Refining a minibinder against a bacterial nucleotidyl transferase domain

The target is a polymerase nucleotidyl transferase domain-containing protein from an unclassified Acidobacteriota bacterium, and the sequence shown may be one domain of it.

Target sequence: MGRSPAAVRLPVVVQTTLDAFVAGVRERFGPRVAEIRLFGSYARAEATEDSDVDCLVLLDRVDQDDDRAVTNLAADLTWQIAGVVVSPMTMSVAEFEAWKALERRTPLEIEREGIPL

The site includes a helix running from Asp67 to Trp79, a strand from Val85 to Met89, an acidic loop around Asp50, and a stretch from Arg104 to Glu109. The binder is a helical protein of 92 residues.

Starting design: PSLEELIKEYKRLEKVYKEAEKLGFDEAQKLYGRSARRLFYILVALNASDEARAEVILKKYEIAREKGDLKKMTELYKEVVEIVKEELKKAQ

A model of the two together, with the target as the first chain:
Amino acid sequence: MGRSPAAVRLPVVVQTTLDAFVAGVRERFGPRVAEIRLFGSYARAEATEDSDVDCLVLLDRVDQDDDRAVTNLAADLTWQIAGVVVSPMTMSVAEFEAWKALERRTPLEIEREGIPL
Amino acid sequence: PSLEELIKEYKRLEKVYKEAEKLGFDEAQKLYGRSARRLFYILVALNASDEARAEVILKKYEIAREKGDLKKMTELYKEVVEIVKEELKKAQ
């Protein structure tokens, strides 16, 4: 269980961009969205102006078209909203569970510090 | 974004390696990382055919970064710069 969004202060422009990204993912994938989480330096309240907005997007399954759709949304928002770069990580629930089982740093960080969106 | 805006951003990004040379590894990798992502997003904005080739190079870049190989990171960054340059020429 991650922290609530209210526990992390985000600059207005970052929050605006993040809201638009989340809305776009949910619109594109609907019930296929298992979870969207903010992670990385913004989730740890350690971000600087140069920090990317790291987002995990978990879907029921992910093919190349799904991954490209998320990437295109992130790129479009990055160009439309100055000063914010969205960096999505898209995978299936099964892939994420397998990745956690390998005890790698990033999935453990996401599980520990990720903020559900 | 307009083609003019993409060209302006490209020109800024093509010089990033000069700043990175002056930095320690941690700061250099952060500068390269965010800069490479912006270069890739130029290709996405152009709907460029070479987007897949750039993606392969960026995967190799991540491997070099994990190994702490700043020289290889610089080489791969410059390869992406060349792809973006070629695609911007096609769009002009």

Every structure and outcome here is a computer prediction, not a measurement of binding. Each candidate carries one or more substitutions and is compared with the incumbent, the best design so far. Substitutions always refer to the binder.

The first candidate combines P1V, Y41F and V44M. Binder Pro1 rests on target Trp79, and Val44, in the second helix, lies against target Asn72 and Ala75. Nearby, binder Tyr41 covers target Ala74, Ala75, Thr78 and Trp79, hydrogen bonding to Trp79 through its own backbone and also to the backbone of Val86. The candidate scores far below the starting design. It has no reliable predicted pose, so the damage cannot be traced to a particular substitution.

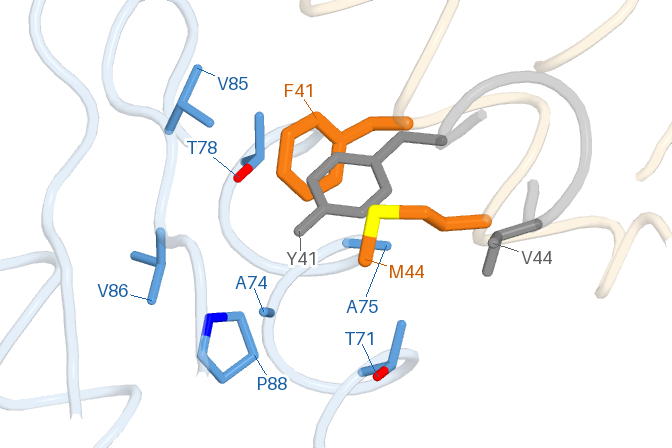
Y41F and V44M near target Thr71, Ala75, Thr78 and Val86, with old side chains in gray, new ones in orange and target residues in blue. The close-ups each come from a single predicted structure, whose polar contacts are dashed; the text counts only contacts that most of the models share.

Next come R34Q and R37E, both in the second helix. Binder Arg34 forms a salt bridge with target Asp50, while Arg37 lies against target Val85 and hydrogen bonds to Ser87. The pair is computed to be strongly unfavorable, and the binder cannot be placed with confidence. Trading positive charge for negative near an acidic loop is a plausible cause.

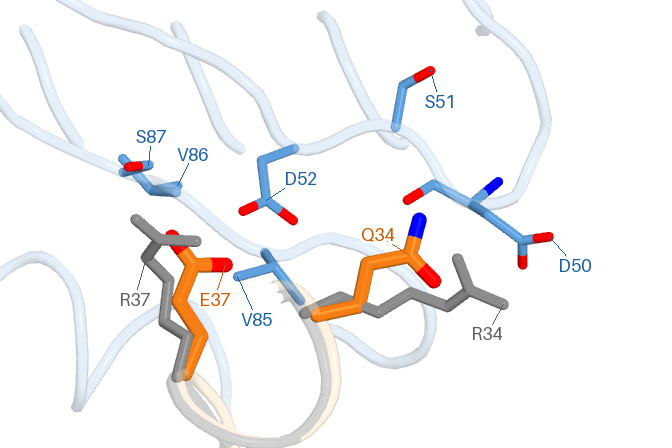
R34Q and R37E, overlaid on the earlier pose, with target Asp50, Asp52, Val85 and Ser87.

Another candidate joins G24D, Y41F and V44Q. Binder Gly24 is a loop residue with no lasting target contact, while Tyr41 and Val44 face the target helix around Ala75. This combination underperforms badly in silico. Again no dependable pose emerges to show which change matters.

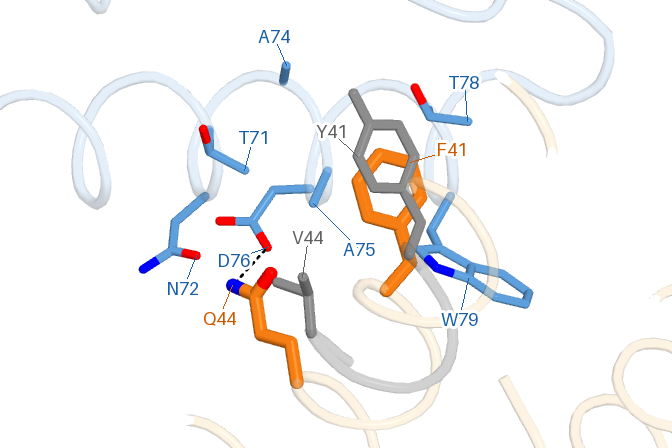
Y41F and V44Q beside target Asn72, Ala75, Thr78 and Trp79.

Y41F is then tried alone, removing only the hydroxyl from the binder ring that covers target Ala74, Ala75, Thr78 and Trp79. It scores below the incumbent, and its pose is uncertain. The hydrogen bond to the backbone of target Val86 may help to position the starting design.

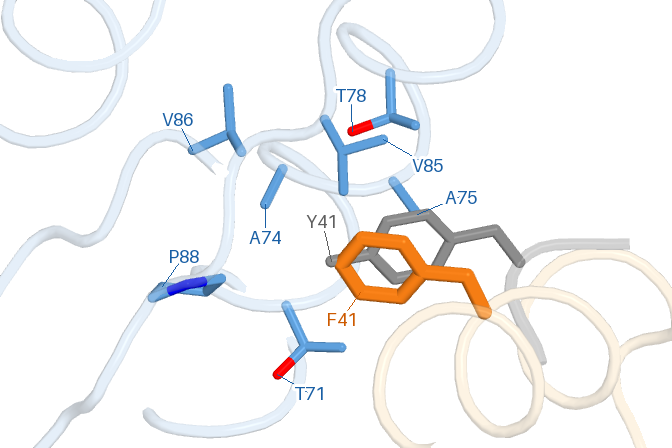
Y41F with target Ala74, Ala75, Thr78 and Val86.

R38M changes a second-helix arginine whose only partner is target Val85. The candidate outperforms the starting design by a wide margin in silico and becomes the incumbent. Met38 keeps Val85 and also reaches target Thr78 and Trp79. Binder Arg34 shifts too, giving up its salt bridge with target Asp50 while gaining contact with Val85 and a hydrogen bond to the backbone of Ser51. A flexible, nonpolar side chain probably suits this largely hydrophobic patch better than a charge, which is costly to take out of water.

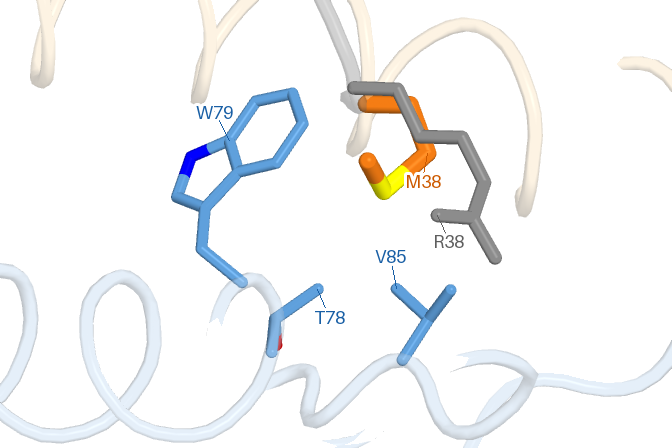
R38M among target Thr78, Trp79 and Val85.

E55K and Y61F both fall in the third helix. Binder Glu55 sits close to the like charge of target Asp67, and Tyr61 has no persistent contact. Together they are computed to be favorable, and both are carried forward. Lys55 forms a salt bridge with Asp67, while Phe61 stays clear of the target. Turning repulsion into attraction is the likelier explanation, although neither substitution is tested alone.

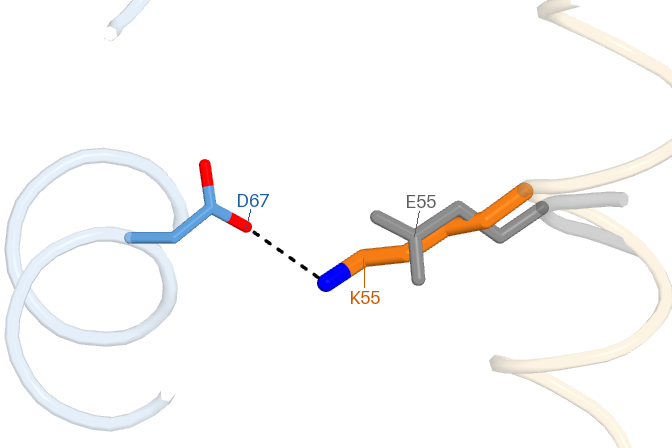
E55K and target Asp67.

The following candidate pairs E62V, in the third helix, with G68E, in the loop after it. Neither original residue has a steady partner on the target. The pair scores above the incumbent and replaces it. Binder Val62 brushes target Met89 and Thr106, binder Glu68 makes a salt bridge with target Arg105, and binder Glu66 gains a hydrogen bond to the backbone of Thr106. The interface thus appears to tighten along the target's basic stretch, with either substitution or both responsible.

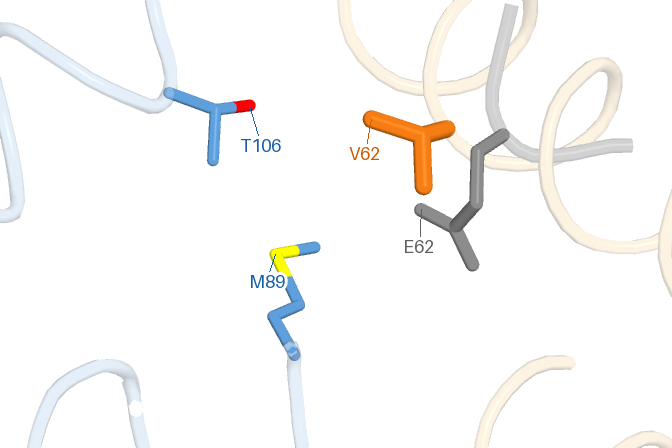
E62V near target Met89 and Thr106.

E9Q and I42P alter residues in the first and second helices that both lean on target Trp79. The result is heavily unfavorable in the calculation, with no trustworthy pose. Proline is the natural suspect, since it lacks the backbone NH that a helix needs for hydrogen bonding, but the glutamine may contribute.

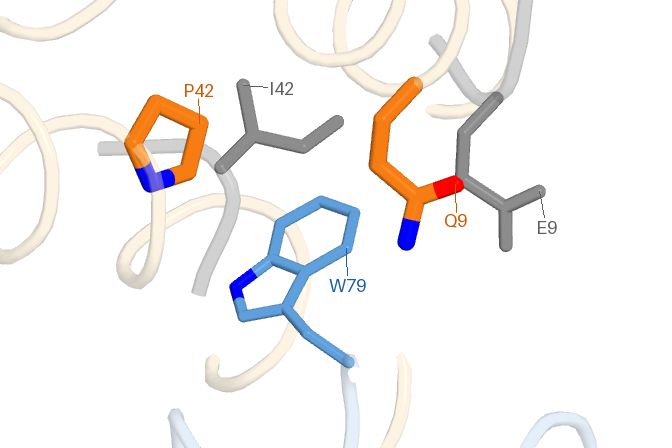
E9Q and I42P around target Trp79.

R34K arrives with D50S and Y77F. Binder Arg34 now touches target Asp50 and Val85 and hydrogen bonds to the backbones of Ser51 and Gly83, whereas the binder's own Asp50 and Tyr77 have no regular target contact. This candidate outperforms the incumbent in silico, and all three substitutions are kept. Lys34 hydrogen bonds to the backbone of target Glu49 and lies against Asp50, Asp52 and Val85. Lysine may fit the acidic loop better, but binder Ser50 and Phe77, though still away from the target, could help indirectly.

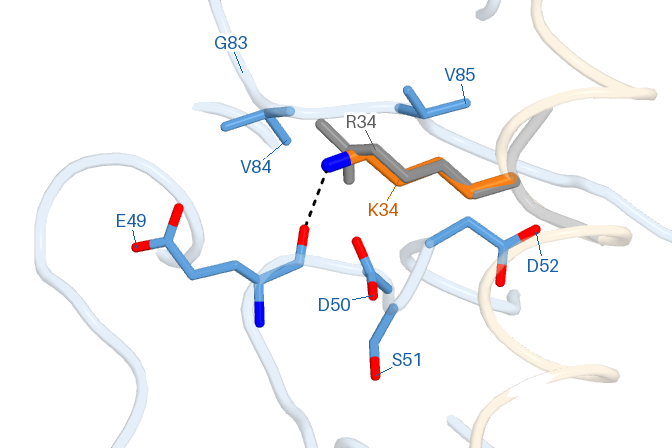
R34K with target Glu49, Asp50, Asp52 and Val85.

E66M and E68R replace the binder glutamates facing the basic stretch. Glu66 lies along target Arg104 and Arg105, forms a salt bridge with Arg104, and hydrogen bonds to the side chain and backbone of Thr106. Glu68 pairs with target Arg105. The candidate scores far below the incumbent. Met66 only grazes Arg105 and Thr106, the new arginine finds no partner, and binder Val62 leaves Thr106. Losing the complementary charges likely loosens this end of the interface.

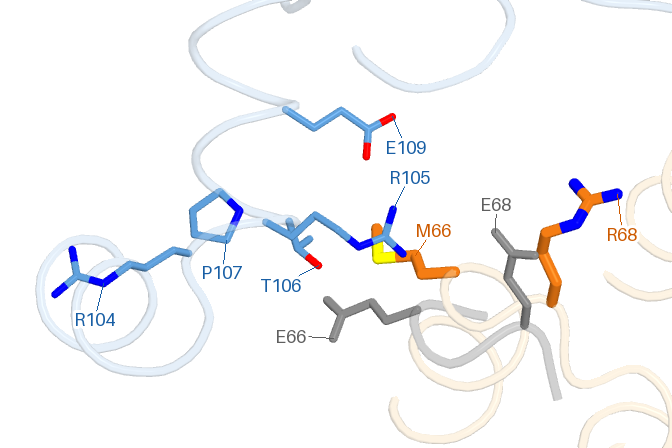
E66M and E68R facing target Arg104, Arg105 and Thr106.

L31F and F40W enlarge two side chains of the second helix, where Leu31 touches target Asp50 and Phe40 touches target Thr71. In silico, the pair underperforms severely. The larger rings keep the same partners and add none, while binder Lys30 loses target Asp50 and Val62 loses target Thr106. The extra bulk may disturb how the binder sits, though the contacts do not fully explain so large a drop.

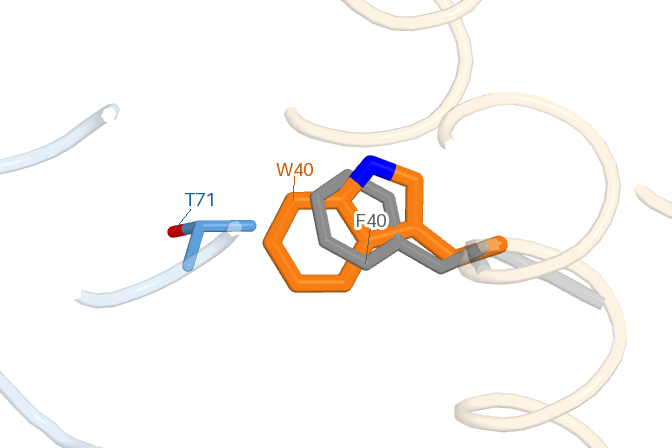
F40W beside target Thr71.

Y41F is now tested on the current incumbent, where binder Tyr41 still covers the target helix and hydrogen bonds to the backbone of Val86. The candidate scores about level with the incumbent, which stays. Phe41 keeps the ring's contacts and touches Val86 without the hydrogen bond, and binder Val44 gains contact with target Thr71. The same substitution was unfavorable in the starting design, so the contacts added since may have made the hydroxyl dispensable.

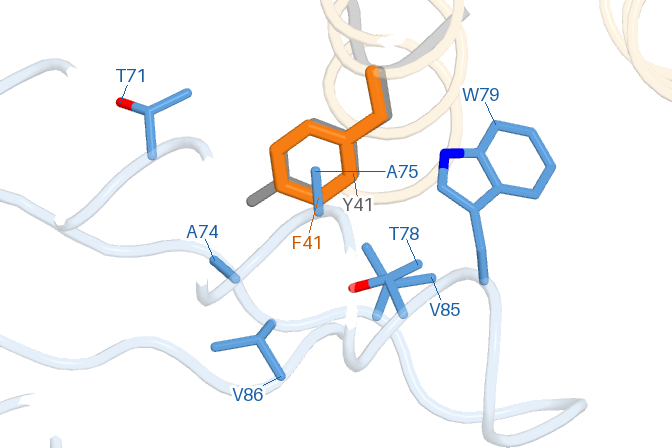
Y41F with target Ala74, Ala75, Thr78, Trp79 and Val86.

M38R and V62E restore two starting residues. Binder Met38 nestles among target Thr78, Trp79 and Val85, and Val62 rests on target Thr106. The double reversal is computed to be highly unfavorable. Arg38 keeps Thr78 and Val85 but misses Trp79, Glu62 has no stable contact, and binder Arg65 loses a salt bridge with target Glu109. This agrees with the earlier gain from R38M alone, while the share due to position 62 remains unknown.

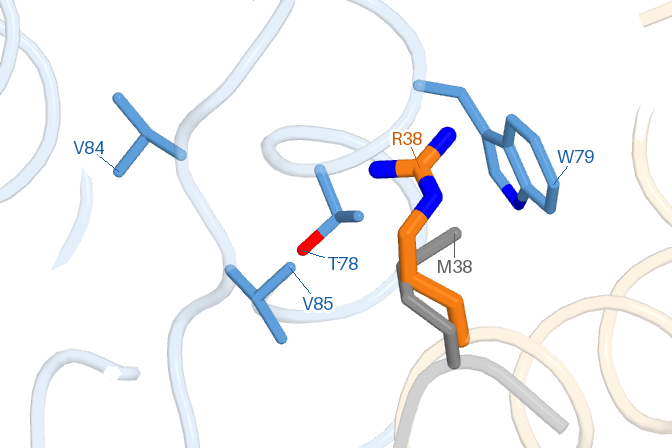
M38R among target Thr78, Trp79 and Val85.

E66S isolates the binder glutamate that pairs with target Arg104 and hydrogen bonds to Thr106. It scores below the incumbent. Ser66 makes only glancing contact with target Arg105, and binder Val62 slips off Thr106. Serine is polar, but it seems to lack both the reach and the charge needed here.

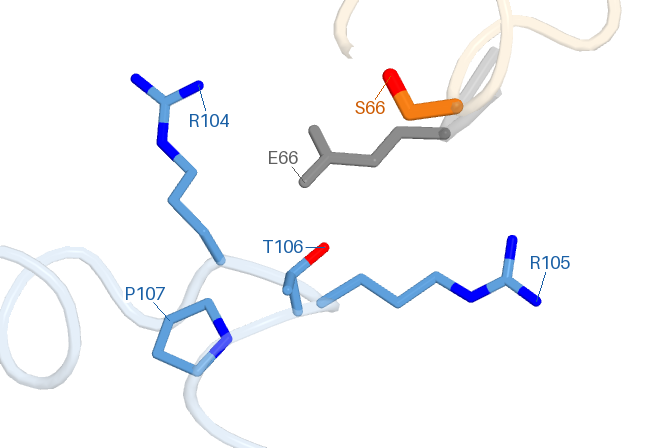
E66S near target Arg104, Arg105 and Thr106.

K34N shortens and neutralizes the binder lysine that meets target Glu49, Asp50, Asp52 and Val85. The computed outcome is essentially unchanged, so the lysine stays. Asn34 hydrogen bonds to the backbone of target Asp50 and to Asp52. These new bonds may compensate for what is lost, suggesting that the position does not require a positive charge.

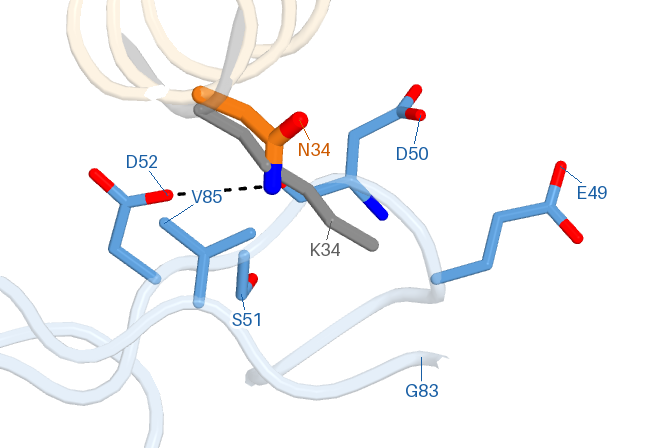
K34N with target Glu49, Asp50, Asp52 and Val85.

A45T is combined with E66L. Binder Ala45, in the second helix, just brushes target Trp79, while Glu66 engages target Arg104, Arg105 and Thr106. The candidate falls far below the incumbent in silico. Thr45 gains a hydrogen bond to Trp79, but binder Met38 loses its contact with that ring, and Leu66 has no steady partner. Leucine cannot replace the glutamate's polar bonds, and the threonine may also crowd the packing around Trp79.

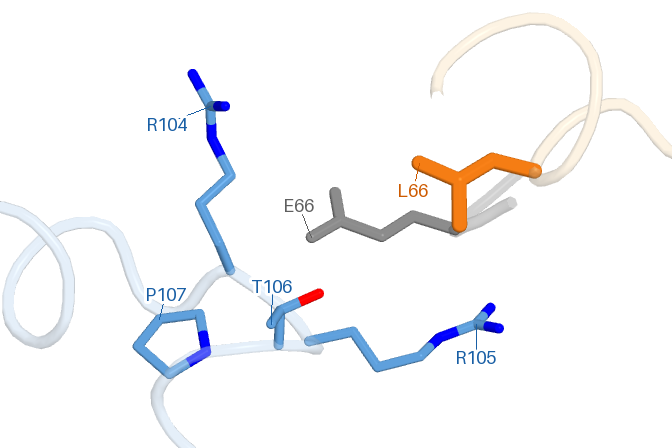
E66L near target Arg104, Arg105 and Thr106.

K30Y is paired with E66H. Binder Lys30, in the second helix, touches target Asp50 and hydrogen bonds to the backbone of Glu46, and Glu66 holds its salt bridge with target Arg104. The pair underperforms the incumbent in silico. Tyr30 keeps Asp50 but loses the hydrogen bond, and His66 only skims target Thr106. As with the other replacements at position 66, the missing negative charge is a likely factor, though the tyrosine may add to the cost.

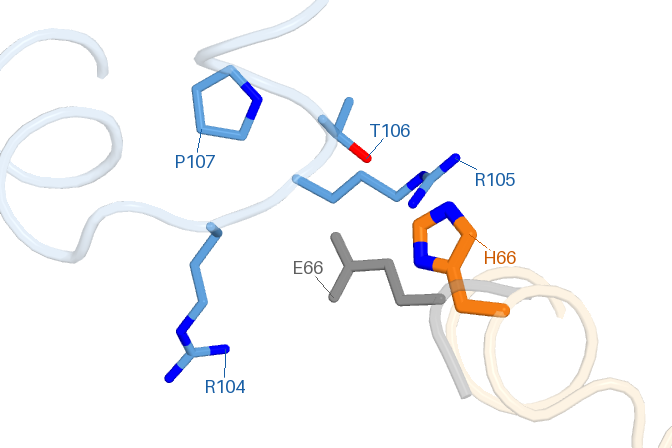
E66H near target Arg104, Arg105 and Thr106.

The best design overall is the one that emerged from R34K, D50S and Y77F, and it also carries R38M, E55K, Y61F, E62V and G68E. It scores far above the starting design, and its interface is predicted with confidence.

Final design: PSLEELIKEYKRLEKVYKEAEKLGFDEAQKLYGKSARMLFYILVALNASSEARAKVILKKFVIAREKEDLKKMTELFKEVVEIVKEELKKAQ

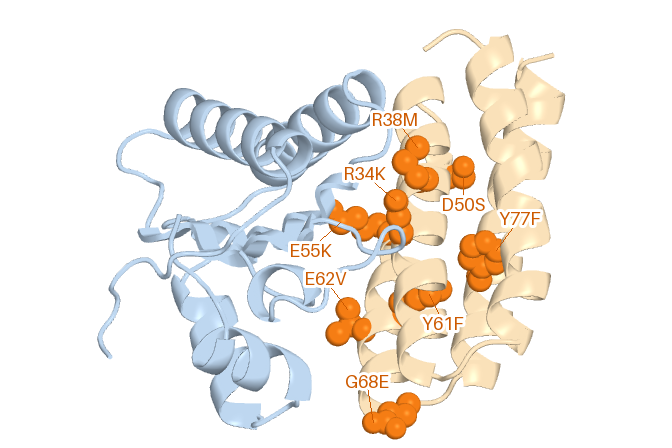
The final complex, with the target in pale blue, the binder in pale orange and the side chains that differ from the start as orange spheres.

For this target, the predictions favor a hydrophobic center around its Thr78, Trp79 and Val85. Methionine at binder position 38 has the clearest support, alongside Ile42 and an aromatic ring at 41, where tyrosine is the safer choice and phenylalanine is tolerated in the improved interface. Toward the target's acidic loop, binder position 34 accepts a hydrogen bond donor such as lysine or asparagine, with Lys30 also on the loop and Arg37 on the adjoining strand.

Around this center, the predictions favor complementary charges. Binder Glu66 serves target Arg104 and Thr106, and every candidate that replaces it scores lower. Binder Lys55 opposite target Asp67, Glu68 opposite target Arg105, and nonpolar Val62 against target Thr106 all belong to the best design, though each was tested only with other changes. The calculations argue against arginine at binder position 38 and, less directly, against proline at 42, an acid at 37, a positive charge at 68, and enlarging positions 31 and 40 together.